The target is the flagellar basal-body rod protein FlgC.

Target sequence: MPSLMNIFDVAGSAMSAQSERLNVTASNLANADSTTGPDGQPYKAKQVVFAVNPLGGARTASGQQVGGVRVTGVVDDPTPMKTTYDPSNPAANSDGYVTMPNVDPVQEMVNMISASRSYQANVETLNTAKNLMLKTLTIGT

Starting minibinder sequence: SSAEAVRETRETPAEMQELDERSGRRFAEKYASGDPELVREGKREALEFADRMQALFRRAEELLRQ

Every structure here, and every gain, loss or tie in binding, is a computational estimate rather than a measurement.

## Round 1: Positions 31 and 63

Is the binder's Tyr31Leu + Leu63Trp variant stronger than the starting design, our first reference?

Prediction: No, it is far weaker.

In the reference, Tyr31 on the binder's first helix rests against FlgC's Pro105, Val106 and Met109, while Leu63 on the second helix only grazes FlgC's Lys130. The variant cannot be placed reliably on the target, so there are no new contacts to read. Losing the ring or adding a bulky tryptophan could be responsible, and neither substitution is kept.

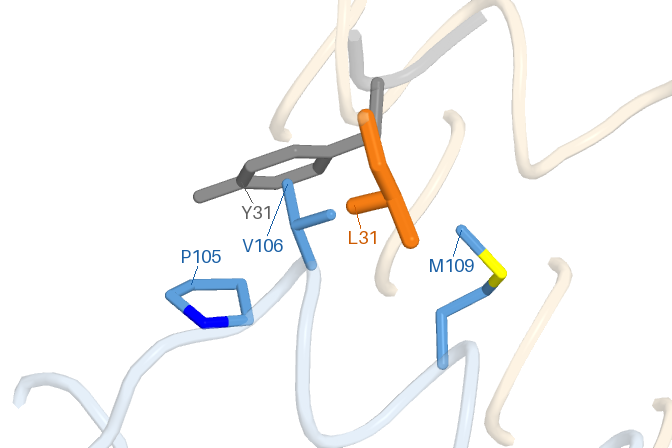
Tyr31Leu beside FlgC's Pro105, Val106 and Met109, with the old side chain gray, the new one orange and target residues blue. Each close-up shows one of several predicted models, with close polar atoms joined by dashes; only those that persist from model to model count as bonds in the text.

## Round 2: Position 28

How does Ala28Ile stack up against the reference on binding?

Prediction: Ahead of it.

Ala28, on the first helix, reaches only the target's Met109. Isoleucine keeps that contact and extends to Val110 and Ile113. These nonpolar side chains suit a branched hydrocarbon partner, so the gain probably comes from covering greasy surface that alanine leaves open. Ala28Ile joins the reference.

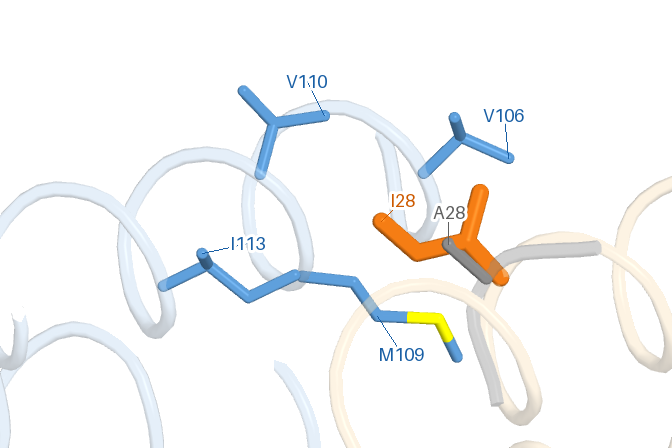
Ala28Ile with FlgC's Met109, Val110 and Ile113.

## Round 3: Positions 13 and 15

What happens to binding if we go with Pro13Leu + Glu15Ala?

Prediction: It improves.

In the first helix, Pro13 only brushes FlgC's Gln120, Val123 and Asn127, whereas leucine settles against Gln120, Val123 and Glu124. Binder position 15 has no lasting contact either way. The binder's Ser2 now meets FlgC's Leu134, and its Val6 gains Lys130 and a backbone hydrogen bond to Asn127, although its Gln17 loses one to Gln120.

Leucine and alanine both favor helices, and removing proline may help this stretch lie along the target. The credit cannot be divided, and both substitutions enter the reference.

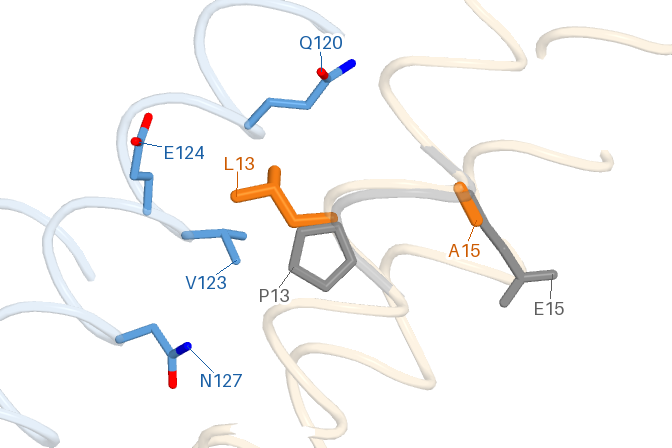
Pro13Leu + Glu15Ala with FlgC's Gln120, Val123, Glu124 and Asn127.

## Round 4: Position 20

If Asp20Gln were made, would you call the result a stronger or weaker binder?

Prediction: Neither; it is comparable to before.

Asp20, on the first helix, hydrogen-bonds to the target's Ser116 and Gln120 and forms a salt bridge with Arg117. Glutamine preserves the hydrogen bonds and lies against Arg117 without pairing charges. The negative charge seems dispensable when the polar contacts survive. The reference keeps Asp20.

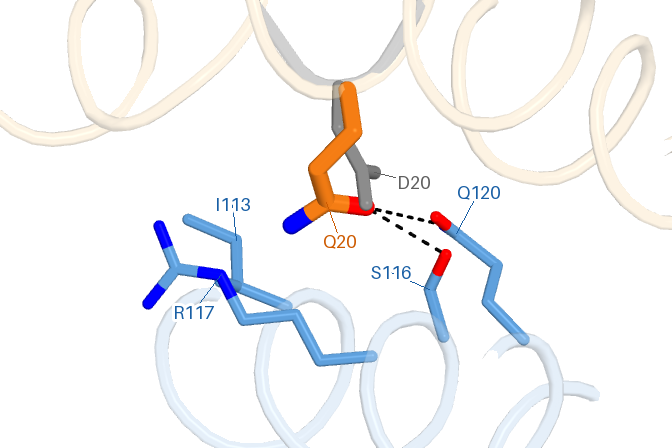
Asp20Gln with FlgC's Ser116, Arg117 and Gln120.

## Round 5: Position 64

Does Leu64Phe make a stronger binder?

Prediction: No, it binds about as well.

Near the end of the second helix, Leu64 touches FlgC's Met15, Leu126 and Asn127. Phenylalanine retains only Leu126, and the binder's Leu63 loses its backbone hydrogen bond to FlgC's Lys130. That these losses go unpunished suggests a forgiving edge of the interface. Leu64 stays.

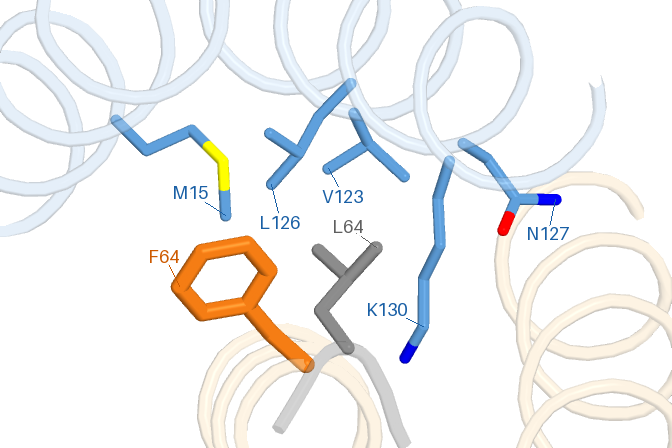
Leu64Phe with FlgC's Met15, Leu126, Asn127 and Lys130.

## Round 6: Positions 13 and 46

Where does Leu13Tyr + Ala46Leu stand against the reference on binding?

Prediction: Behind it.

Tyr13 keeps the target's Gln120 and Glu124 but gives up Val123, leucine's nonpolar partner. On the second helix, Ala46 touches just FlgC's Met109, and leucine adds Leu29 and Met112. The binder's Lys43 gains a hydrogen bond to the backbone of Leu29, while its Phe27 leaves FlgC's Ile113.

Crowding at position 46 or a poorer fit at 13 could explain the drop. Both substitutions are discarded.

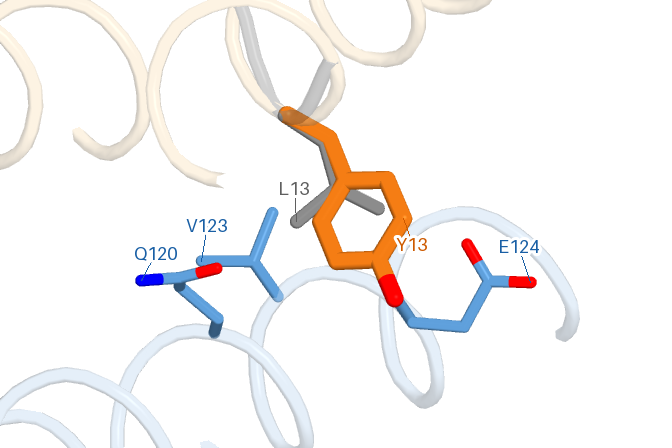
Leu13Tyr with FlgC's Gln120, Val123 and Glu124.

## Round 7: Position 53

What does Met53Ile do to binding?

Prediction: Nothing really; it is roughly unchanged.

Met53, midway along the second helix, spans FlgC's Leu22 and Ser116, and the shorter isoleucine reaches only Leu22. The binder's Gln54 loses its hydrogen bonds to FlgC's Ser19, while its Phe49 picks up Ile113. Keeping a hydrophobic side chain against Leu22 may be enough. The reference retains Met53.

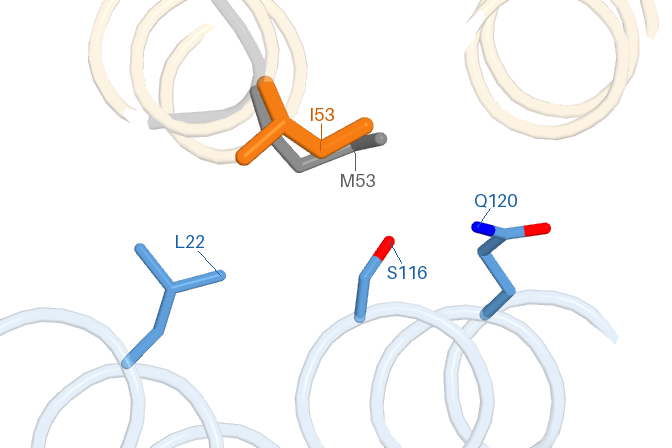
Met53Ile with FlgC's Leu22 and Ser116.

## Round 8: Positions 3 and 61

Would you call Ala3Gly + Glu61Phe a stronger or weaker binder?

Prediction: Neither; it matches the reference.

Binder position 3 only skims the target's Leu134 as alanine or glycine. On the second helix, Glu61 leans on and hydrogen-bonds to FlgC's Tyr119, whereas phenylalanine meets Met15 instead. The binder's Leu64 gains FlgC's Val123, and its Ala50 loses Met112. New nonpolar contact may offset the lost hydrogen bond. Neither substitution is adopted.

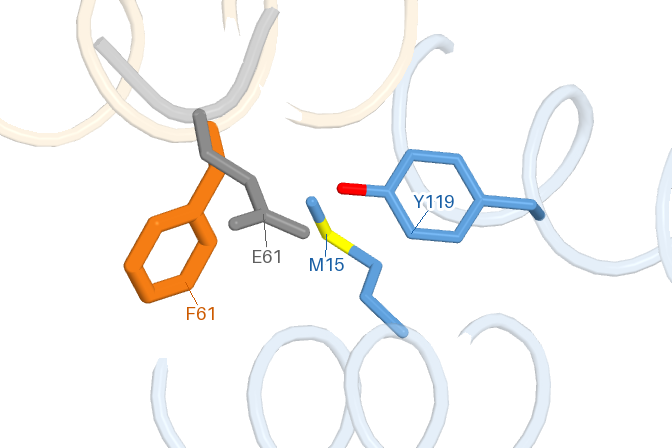
Glu61Phe with FlgC's Met15 and Tyr119.

## Round 9: Positions 54 and 57

Is the Gln54Arg + Phe57Met variant a stronger binder?

Prediction: No, it is about equal.

Both sit on the second helix. Gln54 touches FlgC's Leu22 and hydrogen-bonds to the side chain and backbone of Ser19; arginine trades all this for a hydrogen bond to Asn23. Met57 reproduces phenylalanine's packing against the target's Ser19, Leu22 and Tyr119, along with its backbone hydrogen bond to Tyr119. The binder's Ala50 again loses FlgC's Met112. The exchanges appear roughly even, and the reference stands.

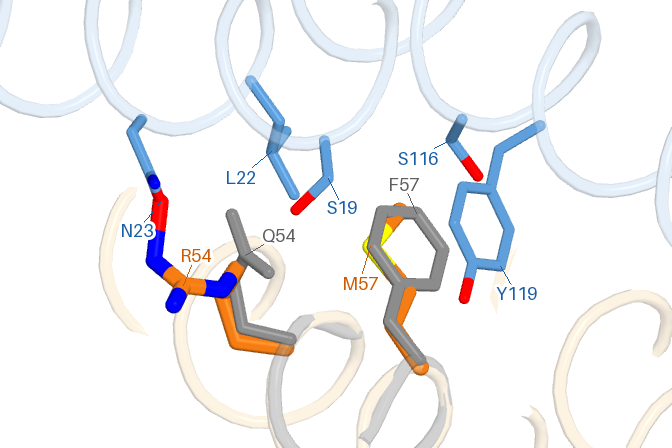
Gln54Arg + Phe57Met with FlgC's Ser19, Leu22, Asn23 and Tyr119.

## Round 10: Positions 20 and 46

How does Asp20Trp + Ala46Phe compare with the reference on binding?

Prediction: Far behind it.

Trp20 abandons aspartate's polar links to FlgC's Ser116, Arg117 and Gln120 and lies against Ile113. Phe46 reaches beyond the target's Met109 to Leu29 and Met112. Meanwhile the binder's Phe27 loses FlgC's Ile113 and its Leu47 loses Ala26 and Leu29, although its Leu64 gains Val123.

The large rings seem to displace neighbors that already fit, on top of the lost polar contacts. Either substitution could dominate, and neither is kept.

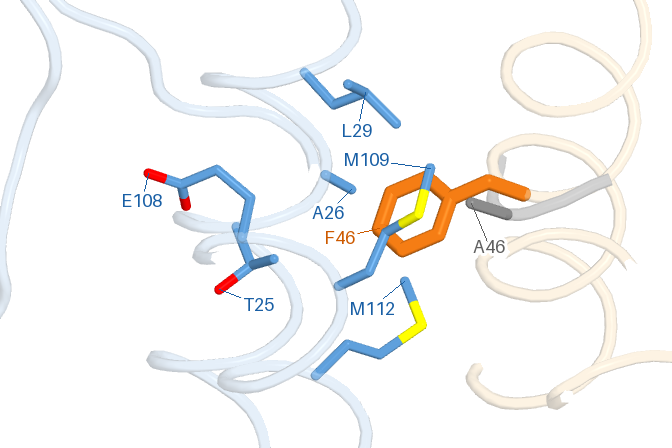
Ala46Phe with FlgC's Ala26, Leu29, Met109 and Met112.

## Round 11: Position 64

What happens to binding with Leu64Val?

Prediction: It stays about the same.

Valine holds on to FlgC's Met15 and Leu126, lets go of Asn127 and adds a backbone hydrogen bond to Lys130. The binder's Glu61 no longer rests on FlgC's Tyr119. With both a smaller and a larger side chain tolerated, position 64 does not appear to need an exact shape. Leu64 remains.

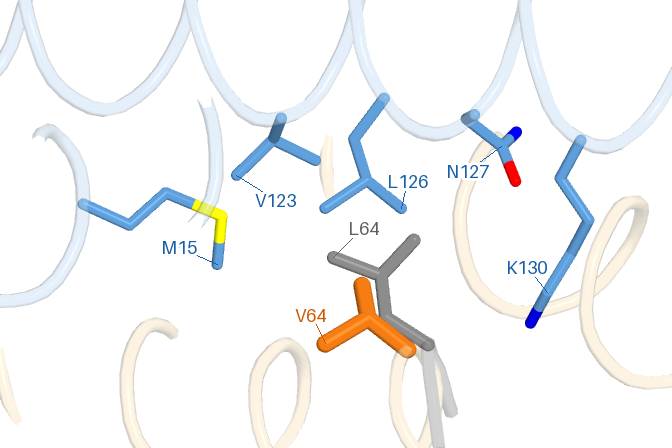
Leu64Val with FlgC's Met15, Leu126, Asn127 and Lys130.

## Round 12: Positions 13 and 17

If Leu13Arg + Gln17Arg were made, would the binder be stronger or weaker?

Prediction: Neither; it is on a par with the reference.

Arg13 keeps the target's Val123 but loses Gln120 and Glu124. One helical turn along, Gln17 hardly reaches FlgC's Gln120, while Arg17 makes a backbone hydrogen bond to it. Arginine's hydrocarbon stem may stand in for leucine, or the substitutions may offset each other. The reference is unchanged.

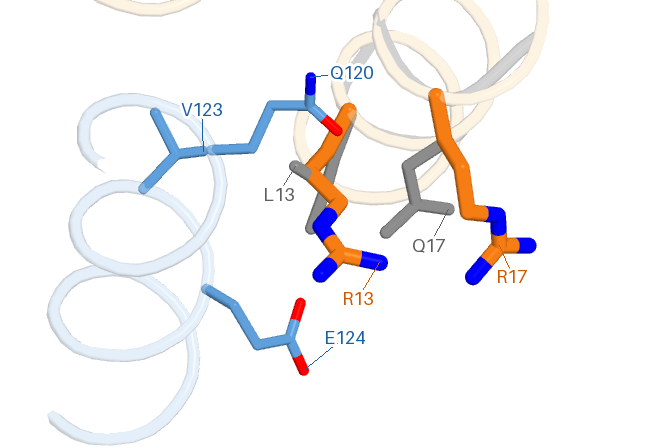
Leu13Arg + Gln17Arg with FlgC's Gln120, Val123 and Glu124.

## Round 13: Position 31

Does Tyr31Phe bind more strongly?

Prediction: No, about as well as before.

Phenylalanine covers the same target residues as tyrosine: Pro105, Val106 and Met109. On this nonpolar patch the ring apparently does the work and the hydroxyl adds little. That fits the failure of the Leu31 variant in round 1, though Leu63Trp remains a suspect there. Tyr31 stays.

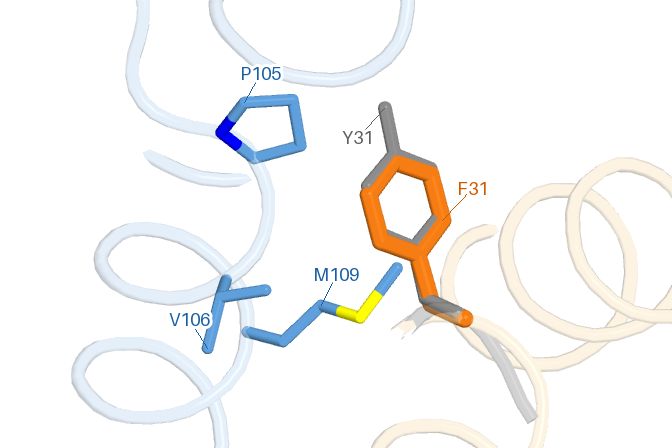
Tyr31Phe with FlgC's Pro105, Val106 and Met109.

## Round 14: Position 2

How does Ser2Trp stack up against the reference on binding?

Prediction: Roughly level.

At the binder's N-terminal tip, Ser2 touches FlgC's Leu134. Tryptophan spreads onto Lys130 and Met133 as well, while the binder's Ala50 loses FlgC's Met112. The contacts do not explain why the wider coverage brings no gain, though chain ends are often too mobile to anchor much. Ser2 is retained.

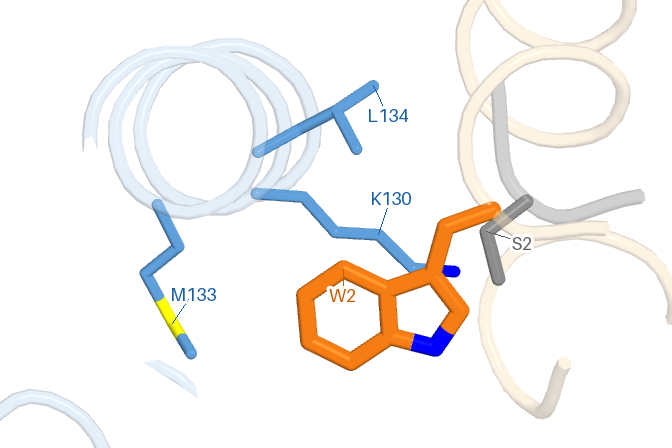
Ser2Trp with FlgC's Lys130, Met133 and Leu134.

## Round 15: Position 54

What happens to binding if we go with Gln54Glu?

Prediction: Very little changes.

Glutamate still lies against the target's Leu22 but, lacking glutamine's amide donor, makes no hydrogen bond to Ser19. Those bonds also vanish without penalty in rounds 7 and 9, so they probably contribute little. The reference keeps Gln54.

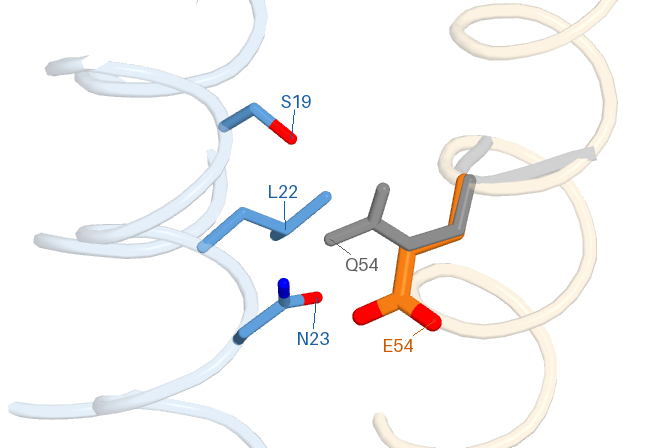
Gln54Glu with FlgC's Ser19, Leu22 and Asn23.

## Round 16: Positions 6 and 64

Would Val6His + Leu64His give a stronger or weaker binder?

Prediction: Neither; the two are comparable.

His6 keeps valine's contact with FlgC's Asn131 and its backbone hydrogen bond to Asn127. It loses Lys130 but adds packing and side-chain hydrogen bonding with Asn127. His64 keeps the target's Leu126 and trades Met15 and Asn127 for packing and hydrogen bonds with Lys130, to which the binder's Leu63 loses its backbone bond.

Polar groups pay to shed water, which may cancel the benefit of the new bonds. Neither histidine is carried forward.

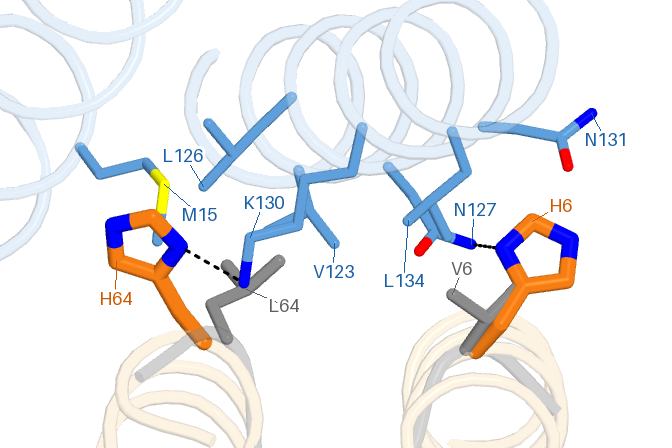
Val6His + Leu64His with FlgC's Leu126, Asn127, Lys130 and Asn131.

## Round 17: Positions 27 and 46

Is the Phe27Met + Ala46Arg variant a stronger binder?

Prediction: No, it is weaker.

On the first helix, Met27 keeps phenylalanine's contacts with FlgC's Met109 and Ile113 and adds Met112. Arg46 retains the target's Met109 and reaches Leu29, hydrogen-bonding to its backbone. But the binder's Lys43 stops packing against FlgC's Leu29 and Ala30, and its Leu47 loses Ala26. Gains by the binder's Val6, Phe49 and Leu64 apparently do not compensate.

Once more, a larger residue at 46 accompanies disturbed neighbors, though losing the Phe27 ring could also matter. Both substitutions are dropped.

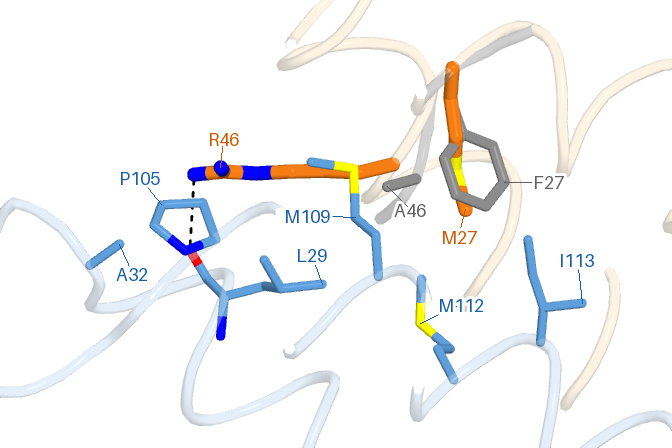
Phe27Met + Ala46Arg with FlgC's Leu29, Met109, Met112 and Ile113.

## Round 18: Position 57

How does Phe57Met alone compare with the reference on binding?

Prediction: About level.

As in round 9, methionine takes over the contacts with FlgC's Ser19, Leu22 and Tyr119, including the backbone hydrogen bond, and the binder's Ala50 loses FlgC's Met112. This site seems to accept a sizable hydrophobic side chain with or without a ring. Phe57 stays.

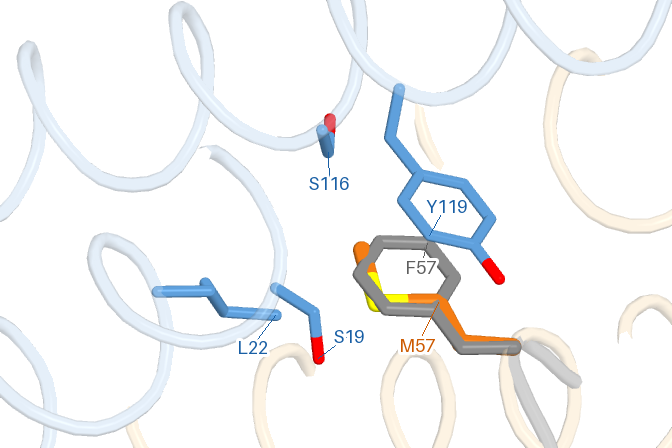
Phe57Met with FlgC's Ser19, Leu22 and Tyr119.

## What FlgC wants from a binder

The best design carries Pro13Leu + Glu15Ala + Ala28Ile. It has a confidently modelled interface and is predicted to bind far better than the starting design.

Final sequence: SSAEAVRETRETLAAMQELDERSGRRFIEKYASGDPELVREGKREALEFADRMQALFRRAEELLRQ

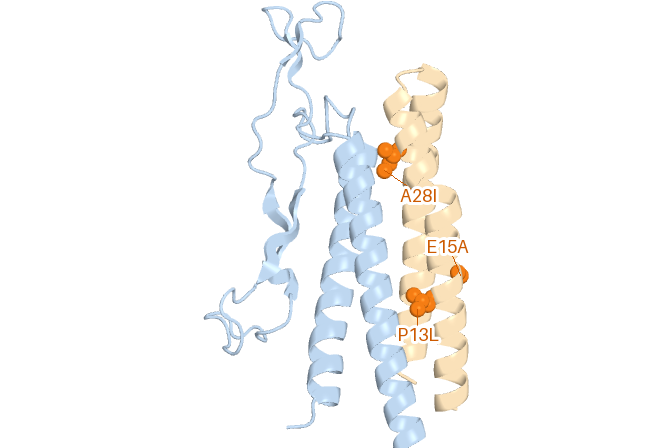
The final complex, with FlgC pale blue, the binder pale orange and side chains that differ from the start as orange spheres.

The predictions favor nonpolar cover for FlgC's surface from Pro105 to Ile113, supplied by the binder's Phe27, Ile28 and a tyrosine or phenylalanine at 31. Isoleucine at 28 is the only gain traced to a single substitution. They also favor replacing the binder's Pro13 with leucine against FlgC's Val123, together with alanine at 15, although arginine at 13 is tolerated alongside Arg17. Binder position 20 suits aspartate or glutamine, which can hydrogen-bond to FlgC's Ser116 and Gln120.

On the second helix, the modelled interface rests on the binder's Lys43 pairing with FlgC's Asp33, and on hydrophobic residues at 47, 49, 53 and 57 facing the target's Leu29, Met112, Leu22 and Tyr119. Positions 43, 47 and 49 are never varied, while 53 accepts isoleucine and 57 methionine. Binder positions 2, 6, 54, 61 and 64 look permissive, with no predicted reward for the replacements tried.

The predictions argue against enlarging the binder's Ala46, since every variant that does so falls behind, though always with a second substitution. They most strongly disfavor Asp20Trp + Ala46Phe and Tyr31Leu + Leu63Trp. Added bulk appears most useful where it reaches open nonpolar surface and leaves the neighboring contacts in place.